Mutating a minibinder against a bacterial acetyltransferase

The target was the bacterial [ribosomal protein bS18]-alanine N-acetyltransferase.

Target sequence: MTATIRPMQPADMNRVLAIERQCHGYPWPEEIFNDELAADHAHIDVLEEDGEIAGYLCWWLIAGEIEIQNVATALRYRRRGVGRRLMEYLLAEAARLEVSRMLLEVRVGNVGAIALYRAFGFTDCGLRRTYYPDGEDALLMEKFLGE

Starting binder sequence: NKEKIIYRKAIQIFSLFLDKEKEEKGLKHIPKKLYLKYKPDFRIAFGKFKEENKDKPLEEILINLKESSKEFFLEKGGFFDEEIEKKLDEILGL

The predicted pose of the binder on its target:
Amino acid sequence: MTATIRPMQPADMNRVLAIERQCHGYPWPEEIFNDELAADHAHIDVLEEDGEIAGYLCWWLIAGEIEIQNVATALRYRRRGVGRRLMEYLLAEAARLEVSRMLLEVRVGNVGAIALYRAFGFTDCGLRRTYYPDGEDALLMEKFLGE
Amino acid sequence: NKEKIIYRKAIQIFSLFLDKEKEEKGLKHIPKKLYLKYKPDFRIAFGKFKEENKDKPLEEILINLKESSKEFFLEKGGFFDEEIEKKLDEILGL
């Protein structure tokens, strides 16, 4: 009935990996998720609905700034506002932590994610050429919060 | 504004670092594991740099950013040469 956002636990790994493979052409391997779970600056939160993981959000808090590292929505939960809810959660965390700026890198061809980020007030701030393994550029986006 | 200019220069500098790291390791792209190691280190160094230079004029900040970048390249990558210095000067307008 109600959805809950909570920290990812090791027991979530297989379900998270399954979603990751659905969502990304170059999915993070389990090693990367384990490394991020162990890193003090890194956070992984899952959106759990009725006992199922609908999506997750990987982000960093460093030097008073948040950087989004990975956002995924399970195929079964697409078009149900999972991405919007994860972003709303992260913006509430940014406010609580008094974060000054949020930043991210996204494939230039990921028009859906870019549209989502723009709806939340992110703007373009740079480009990293041929960043992804297949040669695609990364669009760099930012949102200032201390105004 | 000054902060956005400096941030944009930092983006180019980190891209230069990644390009040289790929070259040093004979790679076509930076593995995600290495990126997730280097980027936090860069963010920490740049955050400290910004705080130490917040009250200085832009011209002085750009000179200091060159020196801080050299330290980062040497410490984290183990490389810094005339080619890298030339590219840093181009990025920074020095």
């Amino acid at each position: 009935m109600t959805a809950t956002i909570r920290p990812m636990q090791p027991a979530d790994m297989n379900r998270v990996l399954a979603i990751e493979r659905q969502c990304h052409g170059y999915p993070w391997p389990e090693e990367i998720f384990n490394d991020e779970l162990a890193a003090d600056h890194a956070h992984i939160d899952v959106l759990e609905e009725d006992g199922e993981i609908a999506g997750y959000l990987c982000w960093w808090l460093i030097a008073g700034e948040i950087e989004i590292q990975n956002v995924a929505t399970a195929l079964r939960y697409r078009r149900r506002g999972v991405g919007r809810r994860l972003m709303e959660y992260l913006l509430a965390e940014a406010a609580r932590l008094e974060v000054s700026r949020m930043l991210l890198e996204v494939r230039v061809g990921n028009v859906g994610a870019i549209a989502l980020y723009r709806a939340f007030g992110f703007t373009d701030c740079g480009l990293r050429r041929t960043y992804y393994p297949d040669g695609e550029d990364a669009l760099l986006m930012e949102k200032f919060l201390g105004e | 504004n000054k902060e956005k200019i400096i941030y944009r220069k930092a983006i180019q500098i980190f891209s230069l670092f990644l390009d040289k790291e790929k070259e040093e390791k004979g790679l076509k792209h930076i593995p995600k594991k290495l990126y997730l190691k280097y980027k936090p280190d860069f963010r920490i160094a740049f955050g400290k740099f910004k705080e130490e230079n917040k009250d200085k004029p832009l011209e002085e900040i750009l000179i200091n950013l060159k020196e801080s970048s050299k330290e980062f390249f040497l410490e984290k990558g183990g490389f810094f040469d005339e080619e890298i210095e030339k590219k840093l000067d181009e990025i920074l307008g020095l």

All structures and binding outcomes here were computed predictions, not measurements.

The first variant carried K50R, in the binder's second helix, which according to the model probably enhanced recognition of the target. The original lysine formed a salt bridge with target E65 but also lay close to the positive charge of target R101. Arginine kept the salt bridge and no longer showed that unfavorable pairing. Its longer side chain, with the charge spread over a flat guanidinium group, may have reached the glutamate from a better position. K50R was carried forward, and this variant became the current lead.

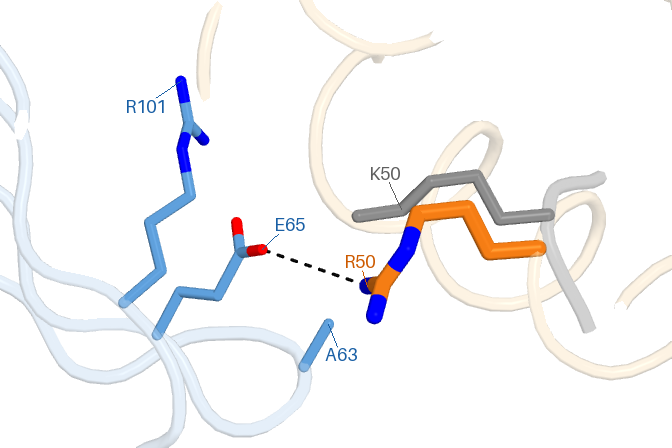
K50R is shown with target A63, E65 and R101, with the old side chain in gray, the new one in orange and target residues in blue. Here and below, any dashes link polar atoms that lie close in one sampled model; a bond that most other predictions lack is treated as absent in the text.

In the K4R mutant, which made the same exchange in the first helix, predicted binding was about the same as in the current lead. Lysine rested against target F144, and arginine kept that contact while adding a salt bridge to target E142. An exposed salt bridge often earns little, because both charges must give up favorable interactions with water, and that may have been the case here. The mutation was not kept.

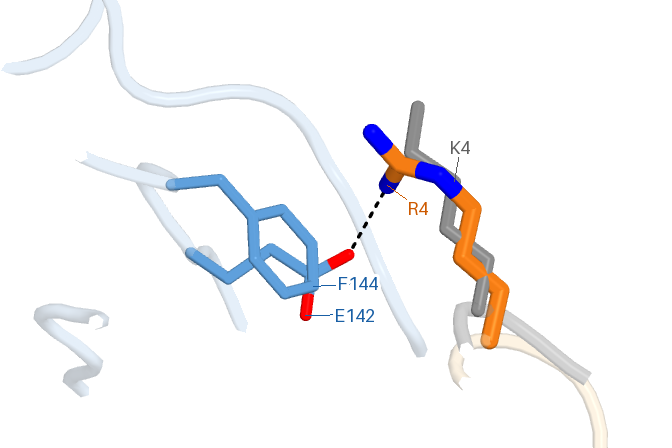
K4R is shown with target E142 and F144.

Y7K, also in the first helix, yielded a binder predicted to grip the target far less firmly than the current lead. The tyrosine had made a hydrogen bond to target E65 and lain against target E65, R101 and F144. With lysine, the binder could not be placed reliably, so no new contacts could be read. Tyrosine offers a broad ring and a polar tip together, whereas lysine lacks the ring and would have brought a positive charge toward target R101. Either difference could have mattered.

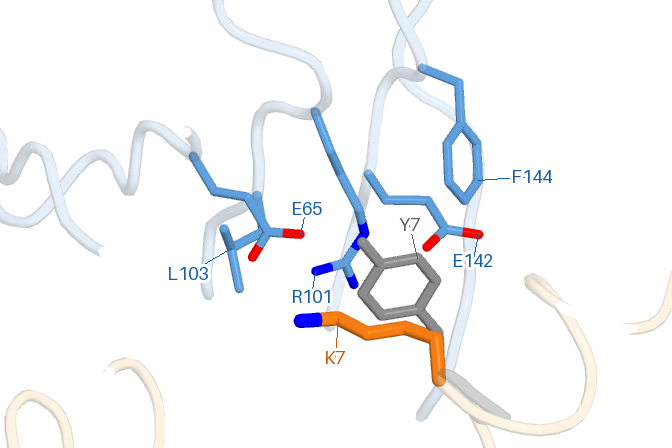
Y7K is shown laid onto the earlier design's pose, with target E65, R101, L103, E142 and F144.

The F14L variant was expected to bind more weakly than the current lead. Binder F14, in the first helix, only grazed target R128, and leucine made no consistent contact with the target. Elsewhere, binder R43 now sat near the like charge of target R101. The aromatic ring may have helped to position the binder's helices, but its slight direct contact did not explain the loss.

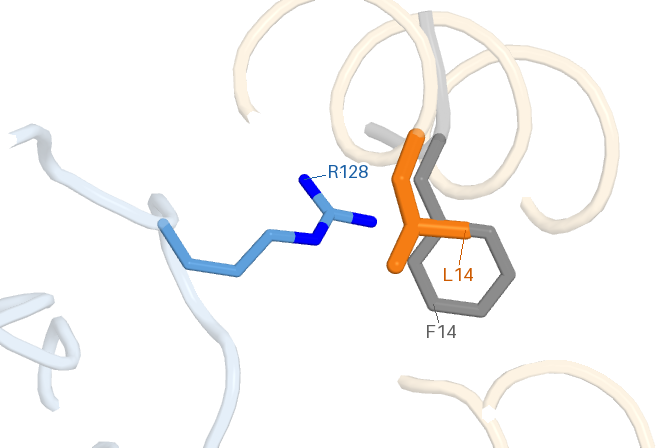
F14L is shown with target R128.

Per the model, I11K probably impaired recognition of the target. The isoleucine, in the first helix, nestled against target C125 and L140, a small nonpolar patch. Lysine still touched C125 and gained a salt bridge to target E142, but it lost L140 and came close to the positive charge of target R101. The new ion pair apparently did not make up for poorer hydrophobic packing and a nearby repulsion.

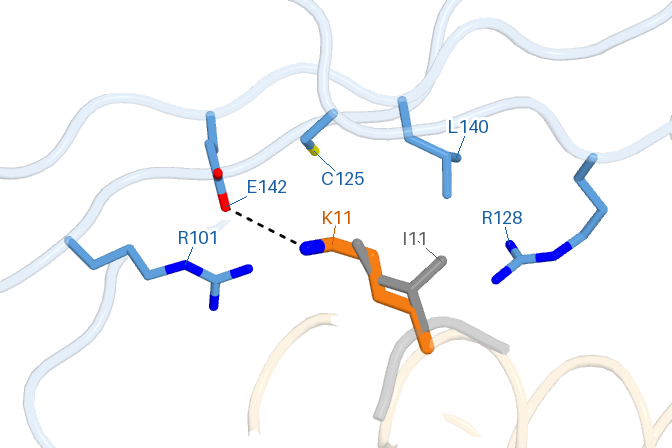
I11K is shown with target R101, C125, R128, L140 and E142.

In the S15H mutant, one turn further along that helix, computed binding was diminished. Serine had hydrogen-bonded to target R128. Histidine made a backbone hydrogen bond with R128 and leaned against both it and target L140. The surroundings changed too: binder D19 gained a salt bridge to target R128, and binder H29 and Y35 gained hydrogen bonds to target Y131. However, binder I11 lost its contacts with target C125 and L140, and binder L18 came away from target R128. The larger ring seemed to have displaced packing that was worth more than the added polar contacts.

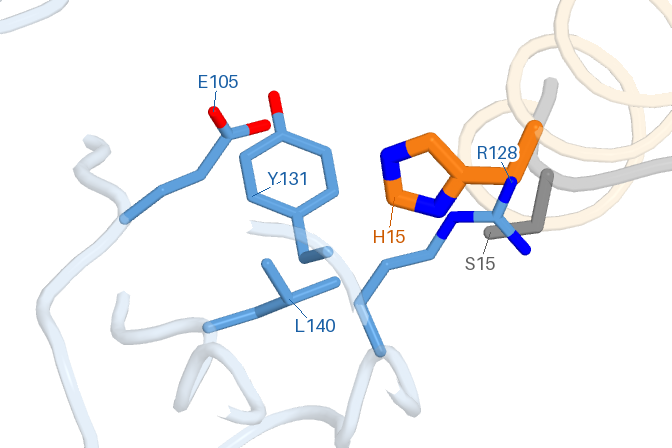
S15H is shown with target E105, R128, Y131 and L140.

L18V gave a binder whose modelled grip on the target was far weaker than that of the current lead. The leucine, in the first helix, had lain against target R128, while the valine variant had no dependable bound arrangement. Valine is shorter and branches at its beta carbon, which makes it less comfortable in a helix. Lost reach, a less stable helix or both could have been responsible.

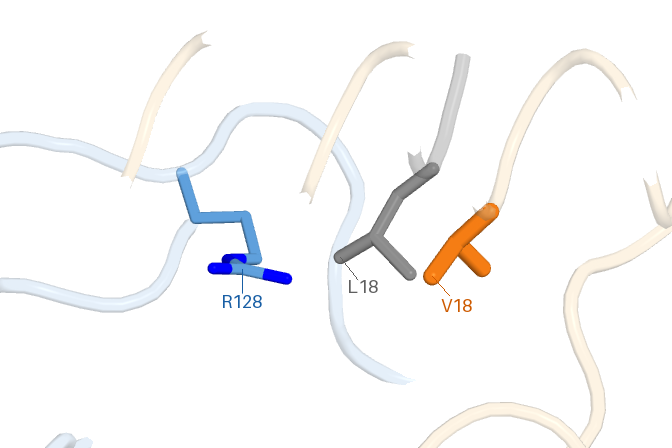
L18V is shown with target R128.

The K22S variant, changed late in the first helix, was expected to bind much more weakly than the current lead. Lysine had only brushed target T130, yet with serine no trustworthy complex emerged. The contacts did not account for so large an effect. Serine favors helices less than lysine does and removes a positive charge, but these remained only possible explanations.

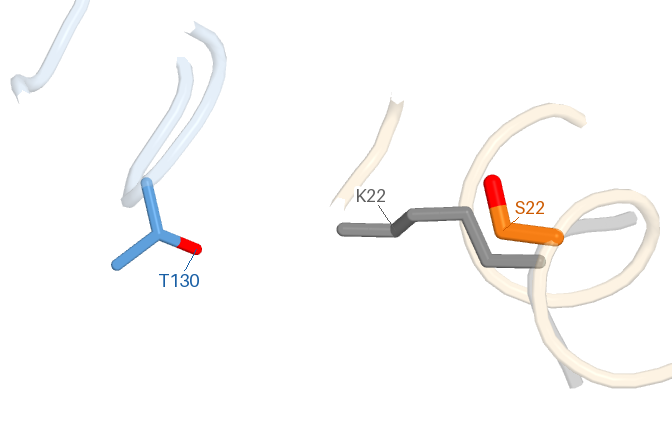
K22S is shown laid onto the earlier design's pose, with target T130.

According to the model, L36Y, in the second helix, probably impaired recognition severely. Leucine had fitted against the nonpolar side chains of target I32 and W60. The position of the tyrosine variant on the target was too uncertain to interpret. A longer, rigid ring ending in a hydroxyl may have been too much for a space that suited leucine.

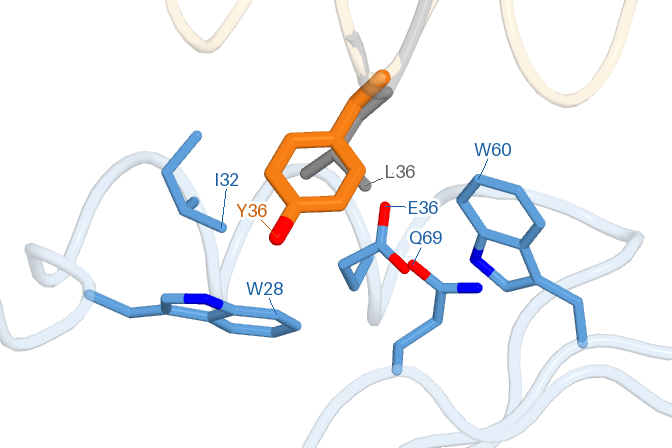
L36Y is shown laid onto the earlier design's pose, with target W28, I32, E36, W60 and Q69.

In the R43K mutant, predicted binding was greatly diminished. From the second helix, arginine formed salt bridges with target E65 and E67, touched target I62, and donated hydrogen bonds to the target backbone at I62 and E65. Lysine preserved the salt bridges and the I62 contact but lost the backbone hydrogen bonds, and binder I11 also slipped off target L140. Charge alone therefore seemed insufficient. A guanidinium group can engage several acceptors in a fixed plane, and that geometry probably helped to anchor the binder.

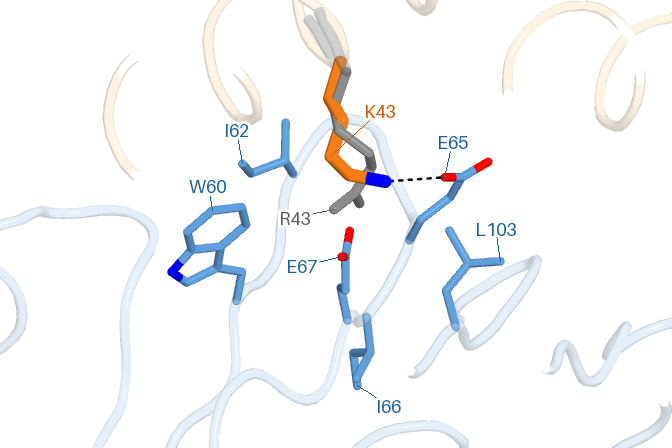
R43K is shown with target W60, I62, E65, I66, E67 and L103.

F14Q produced a binder predicted to hold the target far less firmly than the current lead. Phenylalanine had made only glancing contact with target R128, and the glutamine variant could not be positioned with any certainty. Taken with F14L, this suggested a structural role for binder F14: a smaller hydrophobic side chain was costly, and a polar one more so. The interface contacts alone could not establish that role.

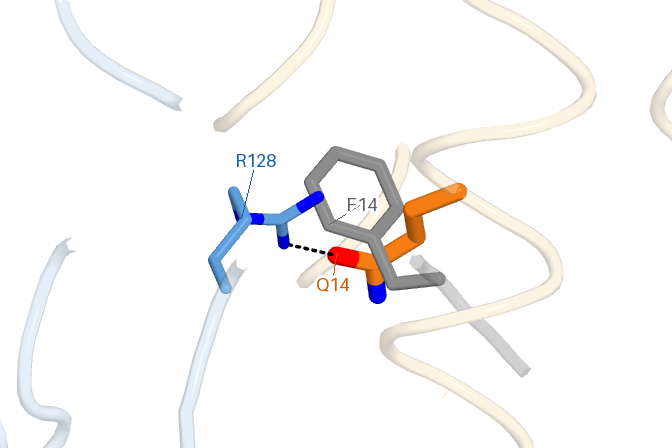
F14Q is shown with target R128.

The K32R variant, altered early in the second helix, was expected to bind more weakly than the current lead. Lysine had lightly skimmed target W28, I32 and Y131. Arginine settled more fully against W28 and I32, while binder Y35 gained a hydrogen bond to target E67 and contact with target E105. These gains did not explain the result, and they showed that an interface with more contacts need not fare better.

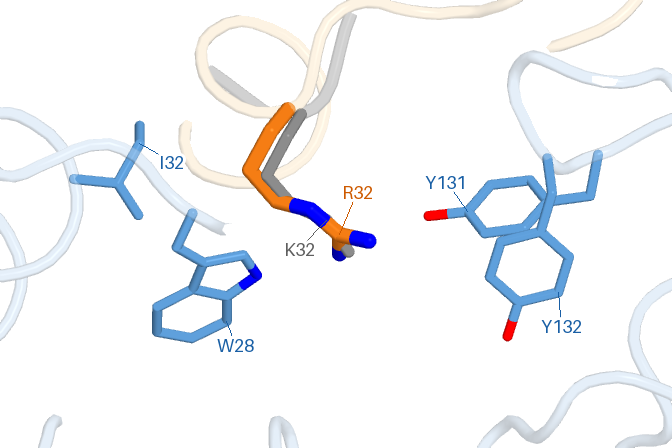
K32R is shown with target W28, I32, Y131 and Y132.

Per the model, P40A probably enhanced recognition of the target by a large margin. Proline, within the second helix, had touched target H41, W60 and I62, whereas alanine touched only W60. Nearby, binder Y35 gained a hydrogen bond to target R128, and binder K39 gained one to target Q69 and was no longer close to the like charge of R128. Binder L36 lost its contact with target I32. Proline lacks the amide hydrogen needed for regular helical bonding, so removing it plausibly let the helix relax and present its polar side chains better. This variant, carrying both K50R and P40A, became the current lead.

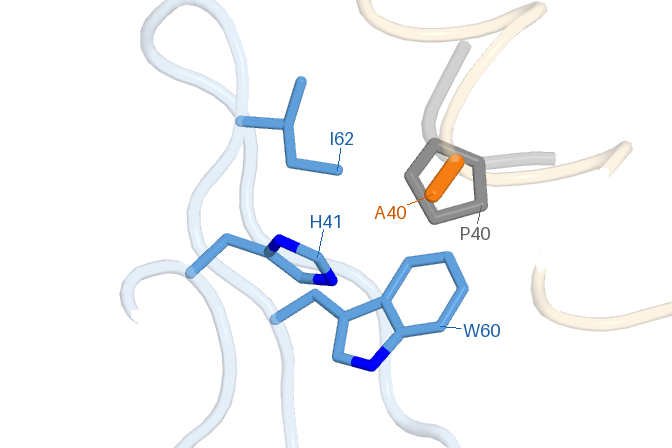
P40A is shown with target H41, W60 and I62.

In the A40K mutant, computed binding was roughly preserved relative to the new lead. Lysine kept alanine's contact with target W60 and also reached target H41. Binder L36 regained target I32, while binder K33 lost its contact with I32 and binder R43 lost its contact with target L103. Since a small side chain and a long one did about equally well, the earlier gain probably came from removing proline and not from making room. Alanine was retained.

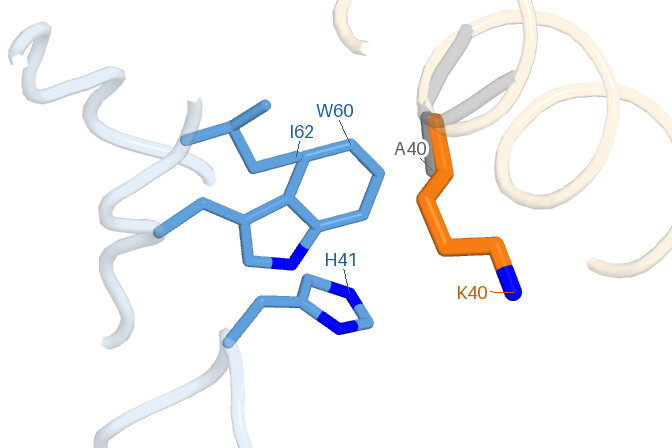
A40K is shown with target H41, W60 and I62.

R8K yielded a binder predicted to grip the target about as firmly as the current lead. The arginine, in the first helix, had rested on target C125 and formed a salt bridge with target E142, while lysine made no lasting contact. As with K4R, an ion pair with E142 seemed to count for little, whether gained or lost. The current lead stayed unchanged.

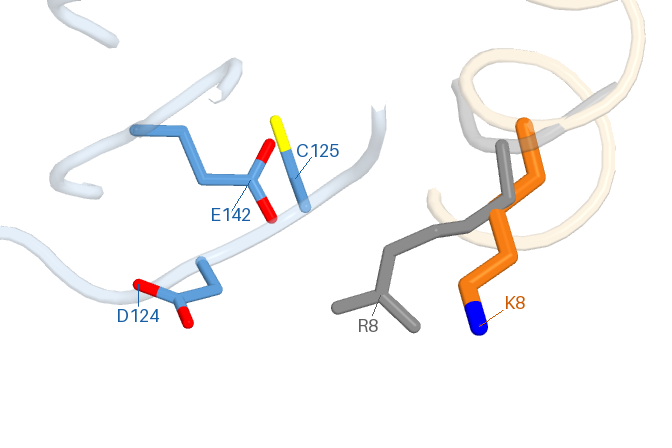
R8K is shown with target D124, C125 and E142.

The L36W variant was expected to bind far more weakly than the current lead. Leucine in this background lay against target W60, and tryptophan spread across target W28, I32, E36 and W60. The wider contact did not itself explain the loss. Because tyrosine had also fared badly here, a reasonable inference was that a bulky aromatic ring kept the second helix from seating well.

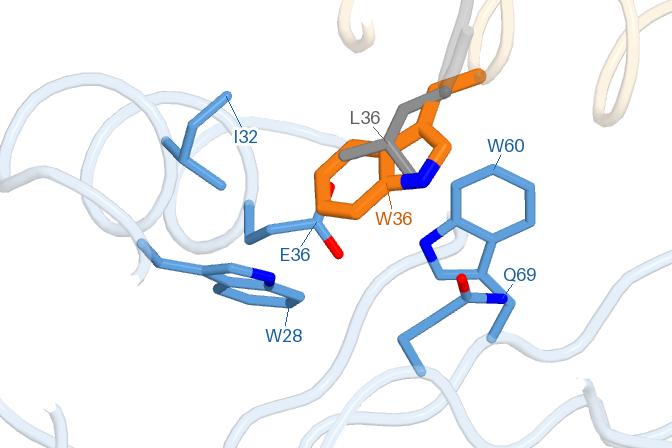
L36W is shown with target W28, I32, E36, W60 and Q69.

The best design overall combined P40A and K50R. It was predicted to bind far better than the starting binder, and its interface was modelled with confidence.

Final binder sequence: NKEKIIYRKAIQIFSLFLDKEKEEKGLKHIPKKLYLKYKADFRIAFGKFREENKDKPLEEILINLKESSKEFFLEKGGFFDEEIEKKLDEILGL

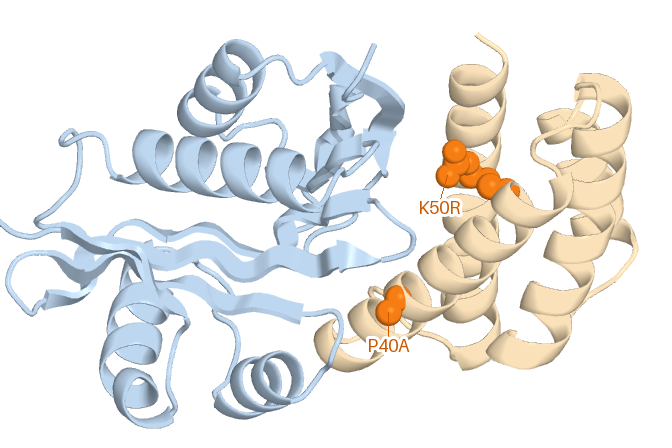
The whole final complex is shown with the target in pale blue, the binder in pale orange and the side chains changed by P40A and K50R as orange spheres.

The predictions favored a binder that met this target with two helices. On the second helix, they favored arginine at binder position 43, to engage target E65, E67 and the neighboring backbone, and arginine at position 50, to pair with E65. Position 36 did best with leucine against target W60, and position 40 with a helix-friendly residue such as alanine or lysine. Lysine was preferred to arginine at position 32. Binder K33, Y35 and K39 supplied further polar contacts to acidic target residues, although they were never mutated.

On the first helix, the predictions favored tyrosine at binder position 7 against target E65, R101 and F144, nonpolar isoleucine at 11 against target C125 and L140, and a small serine at 15 and leucine at 18 beside target R128. Binder F14 and K22 were worth keeping despite their slight contacts, while positions 4 and 8 accepted either lysine or arginine. The predictions argued against proline at binder position 40, large aromatic rings at 36, extra bulk at 15, and positive charge close to target R101, especially where it replaced hydrophobic packing.